# An antibody Fv against a ThiS family protein

The target was a ThiS family protein from Eubacteriales, possibly a single domain of it. The site was mostly helical, with adjoining loops, and mixed hydrophobic side chains with many basic ones.

Target sequence: MSKIFYYGALREITGRKEEVFDIHDVKGCLASIRVKYGRLAYKEARRSLITLNGISIVSLDNYRTKVKPEDEVRFLTVCGGG

Starting Fv: VH: QVQLQQSGAELVRPGTSVKMSCKAAGYTDIGYPIGWIKQRPGHGLEWIGDIIPKSGISNYNEKFKVKATLTADTSSVTAYMQLSSLTSEDSAIYYCTRYTENGQEYWGQGTLVTVSA VL: DIVMTQSPSSLAMSVGQKVTLSCKSSQSLYDPILGEEFLAWYQQKPGQSPKMLVYFANKRASGVPDRFIGSGSGTDFTLTISSVQAEDLADYFCQQDLTASPTFGAGTKLELK

Predicted starting complex, target first:
Amino acid sequence: MSKIFYYGALREITGRKEEVFDIHDVKGCLASIRVKYGRLAYKEARRSLITLNGISIVSLDNYRTKVKPEDEVRFLTVCGGG
Amino acid sequence: QVQLQQSGAELVRPGTSVKMSCKAAGYTDIGYPIGWIKQRPGHGLEWIGDIIPKSGISNYNEKFKVKATLTADTSSVTAYMQLSSLTSEDSAIYYCTRYTENGQEYWGQGTLVTVSA
Amino acid sequence: DIVMTQSPSSLAMSVGQKVTLSCKSSQSLYDPILGEEFLAWYQQKPGQSPKMLVYFANKRASGVPDRFIGSGSGTDFTLTISSVQAEDLADYFCQQDLTASPTFGAGTKLELK
């Protein structure tokens, strides 16, 4: 199980600071958020700066970035927007 | 087992409001959204909105944004919908729904609202 | 809003026949981030609540018989009932869940001869 951390608006929408999902990549994380929290949460998560263990997924394999059980995925607020 | 129990039928007058409930019974994660669907005879299905019970955050179909107000009580795992300024066009069956992982989706039995002068 | 167009509006079939129901969307339902088509199929028997049969265009919901087969992509989707049974008498609705406002088709009424 991998840890997911919510910041800013996504923390408000989910009502959680963190939770765990059984996921294998970042898009699997987004899929789980979509199923659990609906369209608004998915839209906000998709707009977030997403990091894997502190590294932006843009510098990795973006949404295809693999996630291992000990990894930490963070959904960070984009400054000034949201 | 998750079951959605909706409040009973309402016979109400035009211009009034009605509030109906949708209670999740059994084991549930309160993070899952509760959706609301309107069905008039012969008119198909219309999505009204949804609410995330834990946070209270709701999302509305623009068509229903003034008509409907969604709330939730996390302690009782109950979602509510209030319809205001009722007209005959609000006479319908109203369903609540809850989607879960692995392709399971639960629907309440529906609440019939009849708006009669 | 994404318009969902279903055809035919009604259909009469004999038990054991293959049924194909059509659903077309005014916009693509493909989400490139998740790689899924955001199209669902619902069955509503007389006097009952709708029941999900298919999600993500081709995945059967829990407990749904193998004879219900969802397919399609982009804007064109089908629900196939490989061998219609008497209990399949119902209205069938498609639904897009891609946008912030999900929308439903007008439905197809399946009747038995």

All structures here were modelled, and every effect on binding was calculated, not measured. Numbering is sequential along each chain. Binder residues carry the label VH or VL, and unlabelled residues belong to the target. Each trial modified the best design so far, called the reference, and was compared with it.

## Around Arg16, Arg34 and Lys36

Trial 1 combined VH Lys54Gly with VL Phe38Val. The lysine had packed on Gly15, near the like charge of Arg16, and the phenylalanine on Arg34. The predicted verdict was strongly destabilizing for binding. No reliable pose emerged; both changes removed packing surface, and either could have been responsible.

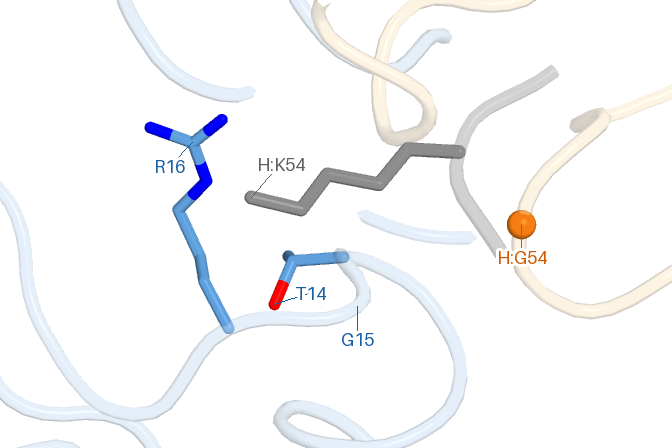
VH Lys54Gly beside Thr14, Gly15 and Arg16, with the old side chain gray, the new one orange and target residues blue. The close-ups each come from a single predicted structure, whose polar contacts are dashed; only those that persist from model to model count as bonds in the text.

Trial 2 made VH Tyr32Asp and VH Thr100Asp, where the tyrosine had rested on Lys36 and the threonine had grazed Val35. In this binder, the pair reduced predicted binding sharply. The complex could not be modelled with confidence. Aspartate might seem a natural partner for lysine, but charges probably suited neither its aliphatic stem nor the neighboring valine.

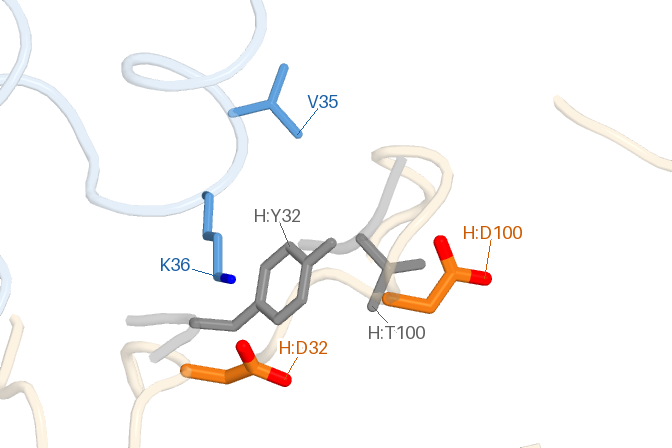
VH Tyr32Asp and VH Thr100Asp near Val35 and Lys36, overlaid on the reference pose.

Trial 3 paired VH Asn59Arg with VL Asp97Phe. The asparagine had brushed Arg39, while the aspartate had formed salt bridges with Arg34 and Arg39 and a backbone hydrogen bond to Arg34. Computationally, the variant bound far less favorably than the reference. Its placement was uncertain, but removing an acid and adding a base beside arginines was plausibly repulsive.

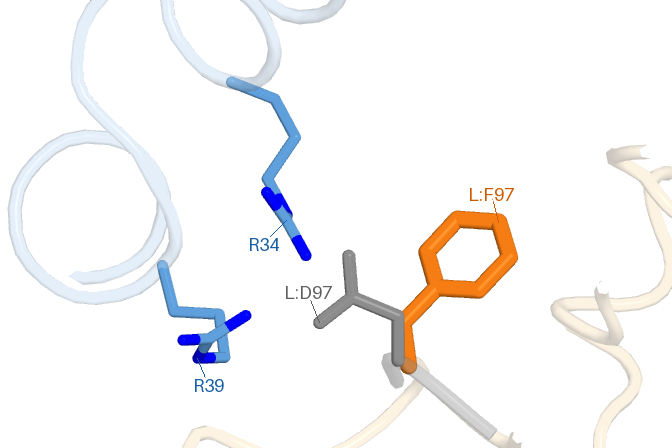
VL Asp97Phe near Arg34 and Arg39, overlaid on the reference pose.

Trial 4 changed only the CDR-L1 ring lying on Arg34, with VL Phe38Tyr. The predicted verdict was strongly stabilizing, and this became the reference. Tyrosine kept the packing, and VH Tyr32 gained a backbone-to-backbone hydrogen bond with Lys36. The added hydroxyl may have helped seat the whole Fv, although the local contacts did not explain so large a gain.

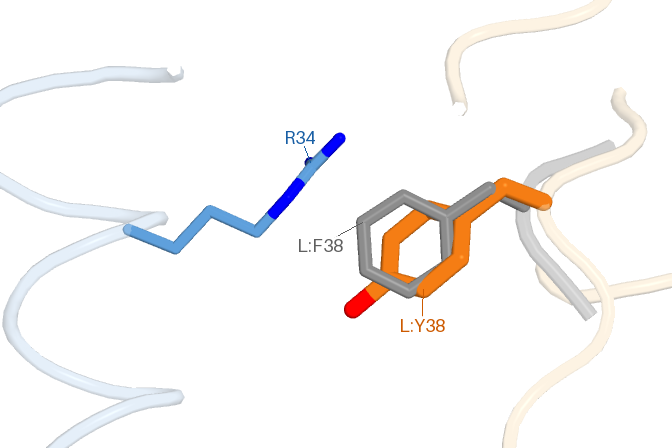
VL Phe38Tyr beside Arg34.

## CDR-H2 and the CDR1 loops

Trial 5 made VH Ile52Thr, at a residue packed against Ile13 and Tyr37. In this binder, the change greatly reduced predicted binding. Threonine only skimmed Ile13. The hydrogen bonds from VH Ser55 to Ile13 and VH Tyr32 to Lys36 disappeared, as did VH Lys54 packing on Arg16. The isoleucine's hydrophobic bulk apparently steadied its neighbors too.

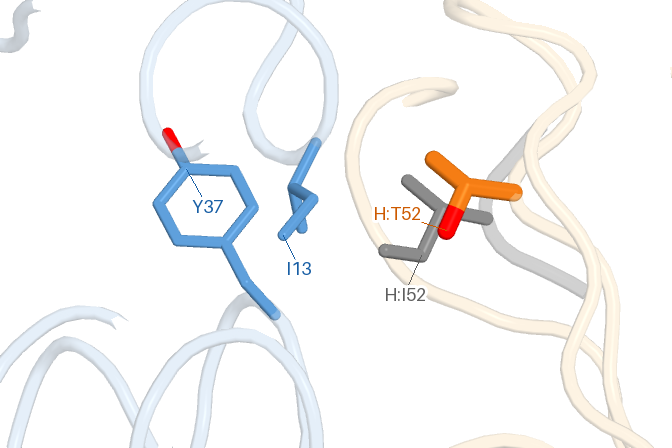
VH Ile52Thr beside Ile13 and Tyr37.

Trial 6 joined VH Lys54Ser to VL Ile33Met. The lysine had lain against Gly15 and Arg16, the isoleucine against Arg46 and Tyr63. Computationally, this binder compared unfavorably with the reference. Serine hydrogen-bonded to the Thr14 backbone, and methionine added Leu30 to the existing contacts. These gains perhaps failed to repay the lost lysine packing or the cost of ordering a flexible methionine.

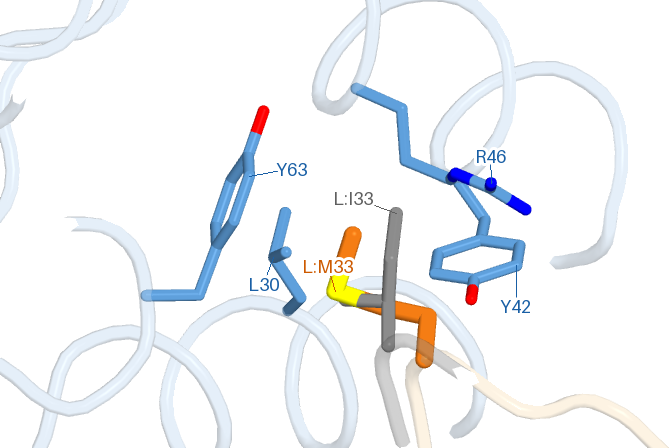
VL Ile33Met among Leu30, Tyr42, Arg46 and Tyr63.

Trial 7 introduced VH Tyr32Trp and VL Asp97Tyr. The original tyrosine had packed on Val35 and Lys36, bonding to the latter's backbone, and the aspartate had bridged Arg34 and Arg39. The pair was predicted to be destabilizing. Tryptophan stayed on Lys36 but hydrogen-bonded to the Val35 backbone instead. VL Tyr97 kept the backbone bond to Arg34 without the salt bridges, a plausible source of the loss.

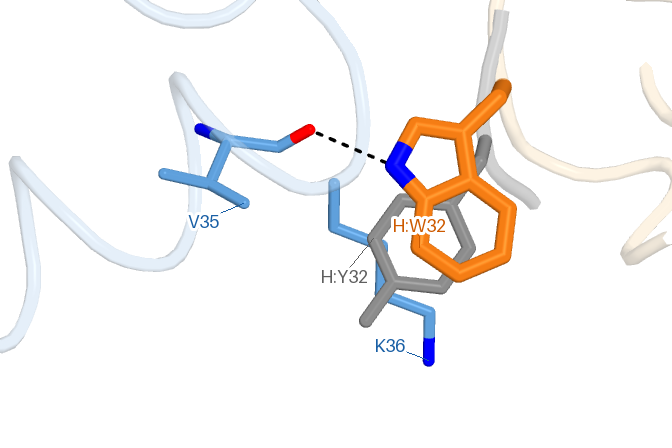
VH Tyr32Trp beside Val35 and Lys36.

Trial 8 replaced the same ring on Val35 and Lys36 through VH Tyr32Ile, alongside VH Asn102Leu at a residue just reaching Val35. Together they cut predicted binding steeply. Leucine did pack on Val35, but isoleucine kept only the Lys36 packing, without the backbone bond, and VH Lys54 left Arg16. A branched side chain may have been a poor substitute for the flat ring.

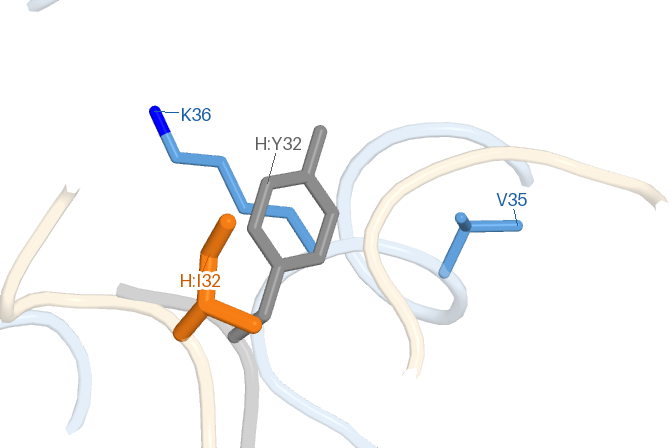
VH Tyr32Ile beside Val35 and Lys36.

Trial 9 made VH Ile52Phe and VH Lys54Tyr, replacing the side chains on Ile13 and Tyr37 and on Gly15 and Arg16, respectively. Computationally, the variant bound far less well than the reference. Phenylalanine retained both partners, tyrosine retained only Gly15, and VH Tyr32 lost its backbone bond to Lys36. The added bulk in CDR-H2 may have shifted the fit.

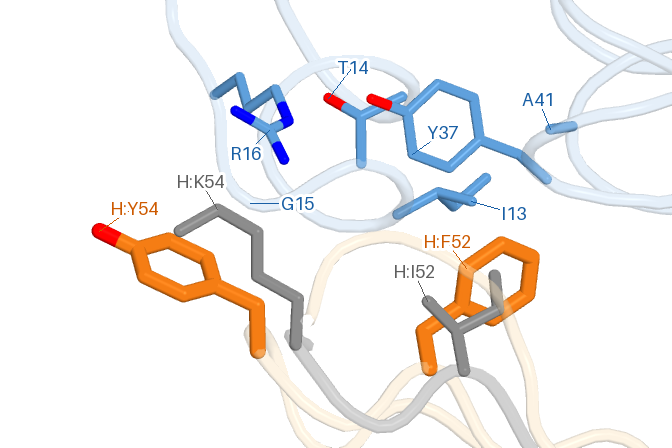
VH Lys54Tyr and VH Ile52Phe with Ile13, Thr14, Gly15, Arg16, Tyr37 and Ala41.

## The surfaces at Ile13 and Leu30

Trial 10 combined VH Ile57Ser with VL Leu34Val. The isoleucine had touched Ile13, and the leucine had nestled among Leu30, Ala31 and Tyr42. The predicted verdict was heavily destabilizing. No dependable pose was obtained, possibly because hydrophobic contacts were trimmed on both chains at once.

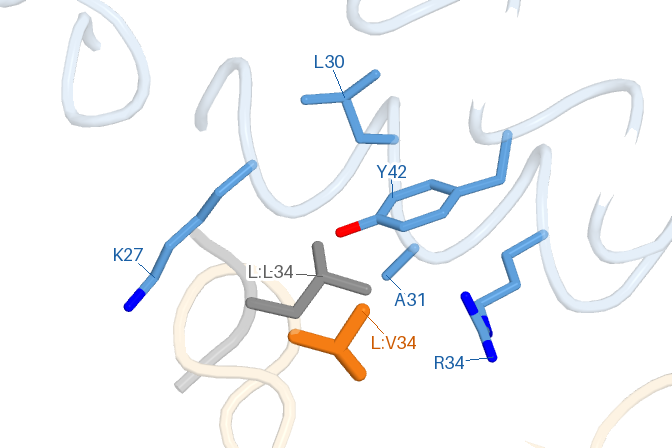
VL Leu34Val among Lys27, Leu30, Ala31, Arg34 and Tyr42.

Trial 11 tested VH Ile57Thr alone, again at the contact with Ile13. In this binder, the change left predicted binding about the same, and the reference was kept. Threonine still packed on Ile13, so a smaller beta-branched residue seemed sufficient here, unlike at VH position 52.

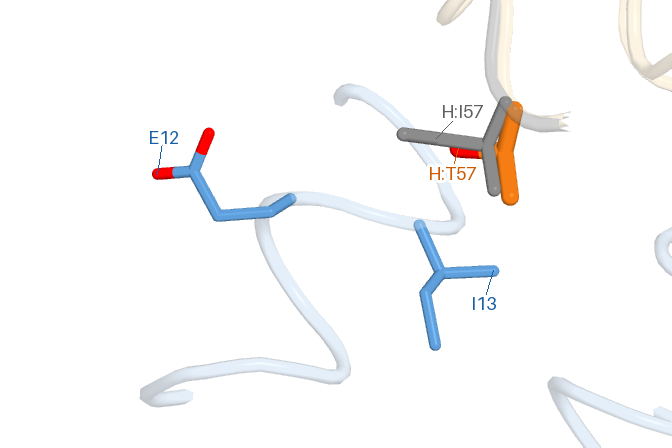
VH Ile57Thr beside Glu12 and Ile13.

## The basic side chains and their partners

Trial 12 made VH Asp29Asn and VL Thr99Ala. The aspartate had formed salt bridges with Arg16 and Lys36, and the threonine a backbone hydrogen bond to Arg39. Computationally, this variant fell far below the reference. Asparagine held no stable contact, alanine hardly reached Arg39, and VH contacts with Ile13, Gly15 and Lys36 were lost elsewhere. Losing polar anchors on both chains probably loosened the interface.

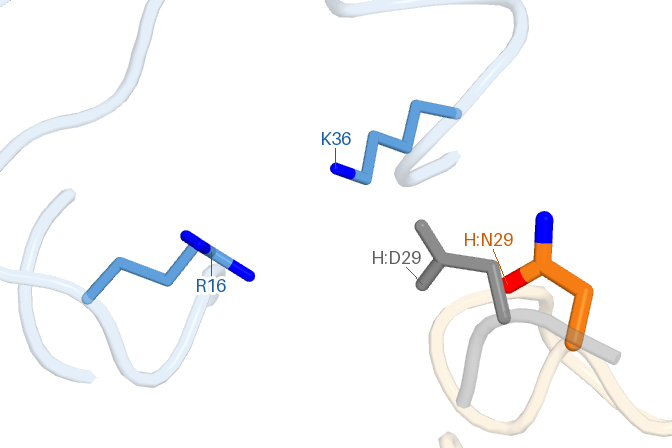
VH Asp29Asn near Arg16 and Lys36.

Trial 13 removed the ring lying on Arg34, with VL Tyr38Ala. The change was predicted to be strongly destabilizing. Alanine made only glancing contact. Although VH Lys54 gained a hydrogen bond to the Gly15 backbone, VH Tyr32 lost its Val35 packing and its Lys36 backbone bond, and VH Ile52 left Tyr37. As in trial 4, this position seemed to influence how VH sat.

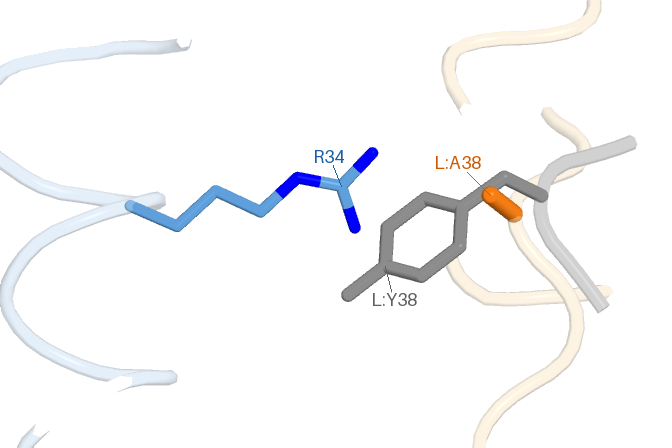
VL Tyr38Ala beside Arg34.

Trial 14 paired VH Lys54Arg, at the contact with Gly15 and Arg16, with VL Thr99Ser, at the backbone bond to Arg39. These changes did not appreciably alter predicted binding, and neither was carried forward. Both residues reproduced the old contacts. A long basic side chain was apparently tolerated near Arg16, perhaps because its packing offset the repulsion.

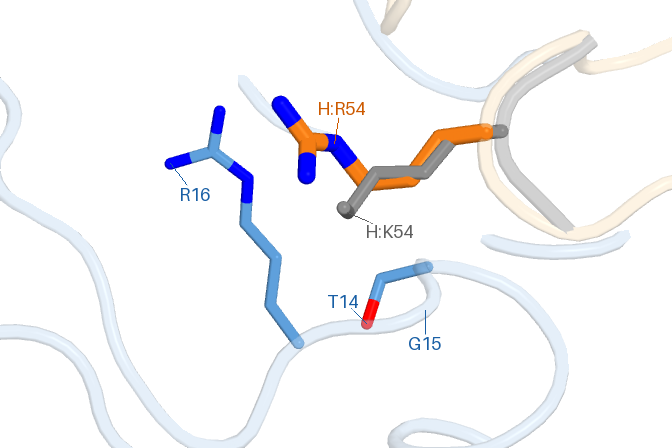
VH Lys54Arg beside Thr14, Gly15 and Arg16.

Trial 15 combined VH Tyr32Leu with VH Asp50Asn, replacing the ring on Val35 and Lys36 and an acid paired with Arg39. Computationally, binding was much less favorable than in the reference. The model gave no trustworthy pose, so the lost ring and the lost charge both remained possible causes.

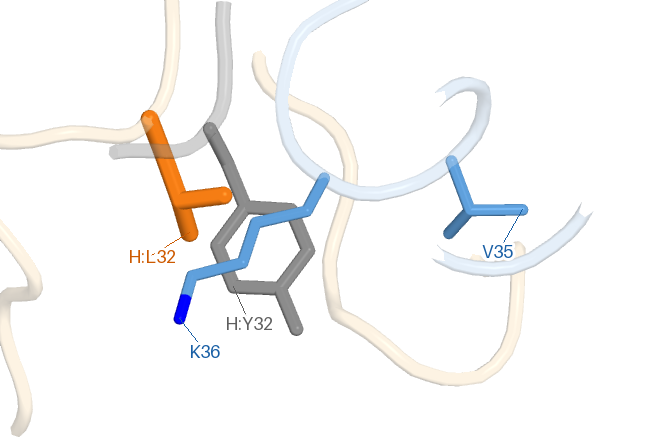
VH Tyr32Leu near Val35 and Lys36.

## Around Leu40, Ile13 and Tyr42

Trial 16 made VL Ala100Leu and VL Pro102Ile in CDR-L3. In the reference, the alanine had only brushed Arg39, while the proline had packed on it. The predicted verdict was stabilizing, and both changes entered the reference. Leucine packed on Arg39 and Leu40 and made a backbone hydrogen bond to Arg39, where isoleucine also packed. The extra hydrophobic coverage probably outweighed the loss of VH Asn59 packing on Leu40 and of the VL Asp97 salt bridge to Arg39, though neither change was tested alone.

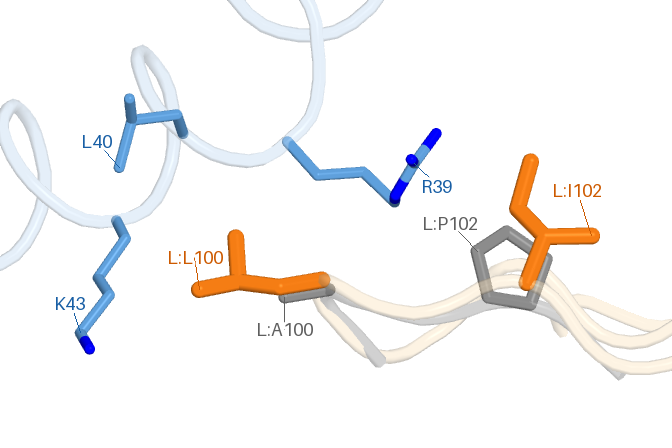
VL Ala100Leu and VL Pro102Ile beside Arg39, Leu40 and Lys43.

Trial 17 introduced VH Ile57Leu and VL Asp31Trp. The isoleucine had packed on Ile13, and the aspartate had packed against and hydrogen-bonded to Tyr42. In this binder, the pair reduced predicted binding severely. No convincing pose resulted. Replacing a small hydrogen-bond acceptor with a bulky indole was a likely cause, but the loss of beta-branching at VH position 57 could also have mattered.

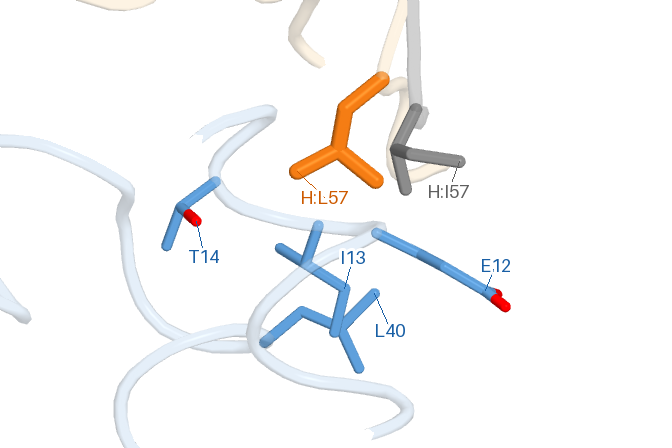
VH Ile57Leu near Glu12, Ile13, Thr14 and Leu40, overlaid on the reference pose.

## What the target wants from a binder

The best design came from trial 16 and carried VL Phe38Tyr, Ala100Leu and Pro102Ile. It was predicted to bind far better than the starting Fv, with a confidently modelled interface.

Final Fv: VH: QVQLQQSGAELVRPGTSVKMSCKAAGYTDIGYPIGWIKQRPGHGLEWIGDIIPKSGISNYNEKFKVKATLTADTSSVTAYMQLSSLTSEDSAIYYCTRYTENGQEYWGQGTLVTVSA VL: DIVMTQSPSSLAMSVGQKVTLSCKSSQSLYDPILGEEYLAWYQQKPGQSPKMLVYFANKRASGVPDRFIGSGSGTDFTLTISSVQAEDLADYFCQQDLTLSITFGAGTKLELK

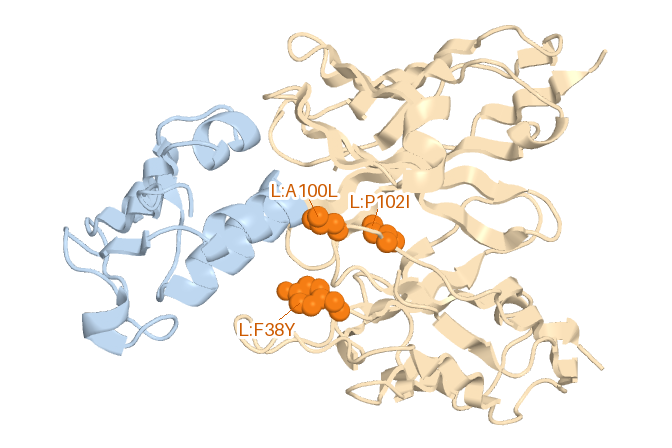
The whole final complex, with the target pale blue, the binder pale orange and side chains differing from the start as orange spheres.

The predictions most clearly favored tyrosine at VL 38, against Arg34, and isoleucine over threonine at VH 52, against Ile13 and Tyr37. VH 57 accepted either isoleucine or threonine on Ile13. Around Arg39 and Leu40, they favored the hydrophobic pair VL Leu100 and VL Ile102.

Paired changes gave less certain support for keeping VH Tyr32 on Val35 and Lys36, a long basic residue at VH 54, VL Leu34 among Leu30, Ala31 and Tyr42, and a small hydroxyl residue at VL 99. They also favored retaining the acids: VH Asp50 for Arg39, VL Asp97 for Arg34, VL Asp31 for Tyr42 and VH Asp29, although its salt bridges were not evident in the final model.

Overall, the models favored packing against the target's basic side chains while preserving their acidic partners. They argued against shrinking the anchors at VH 52 and VL 38, neutralizing the acids, or crowding CDR-H2 with aromatic rings.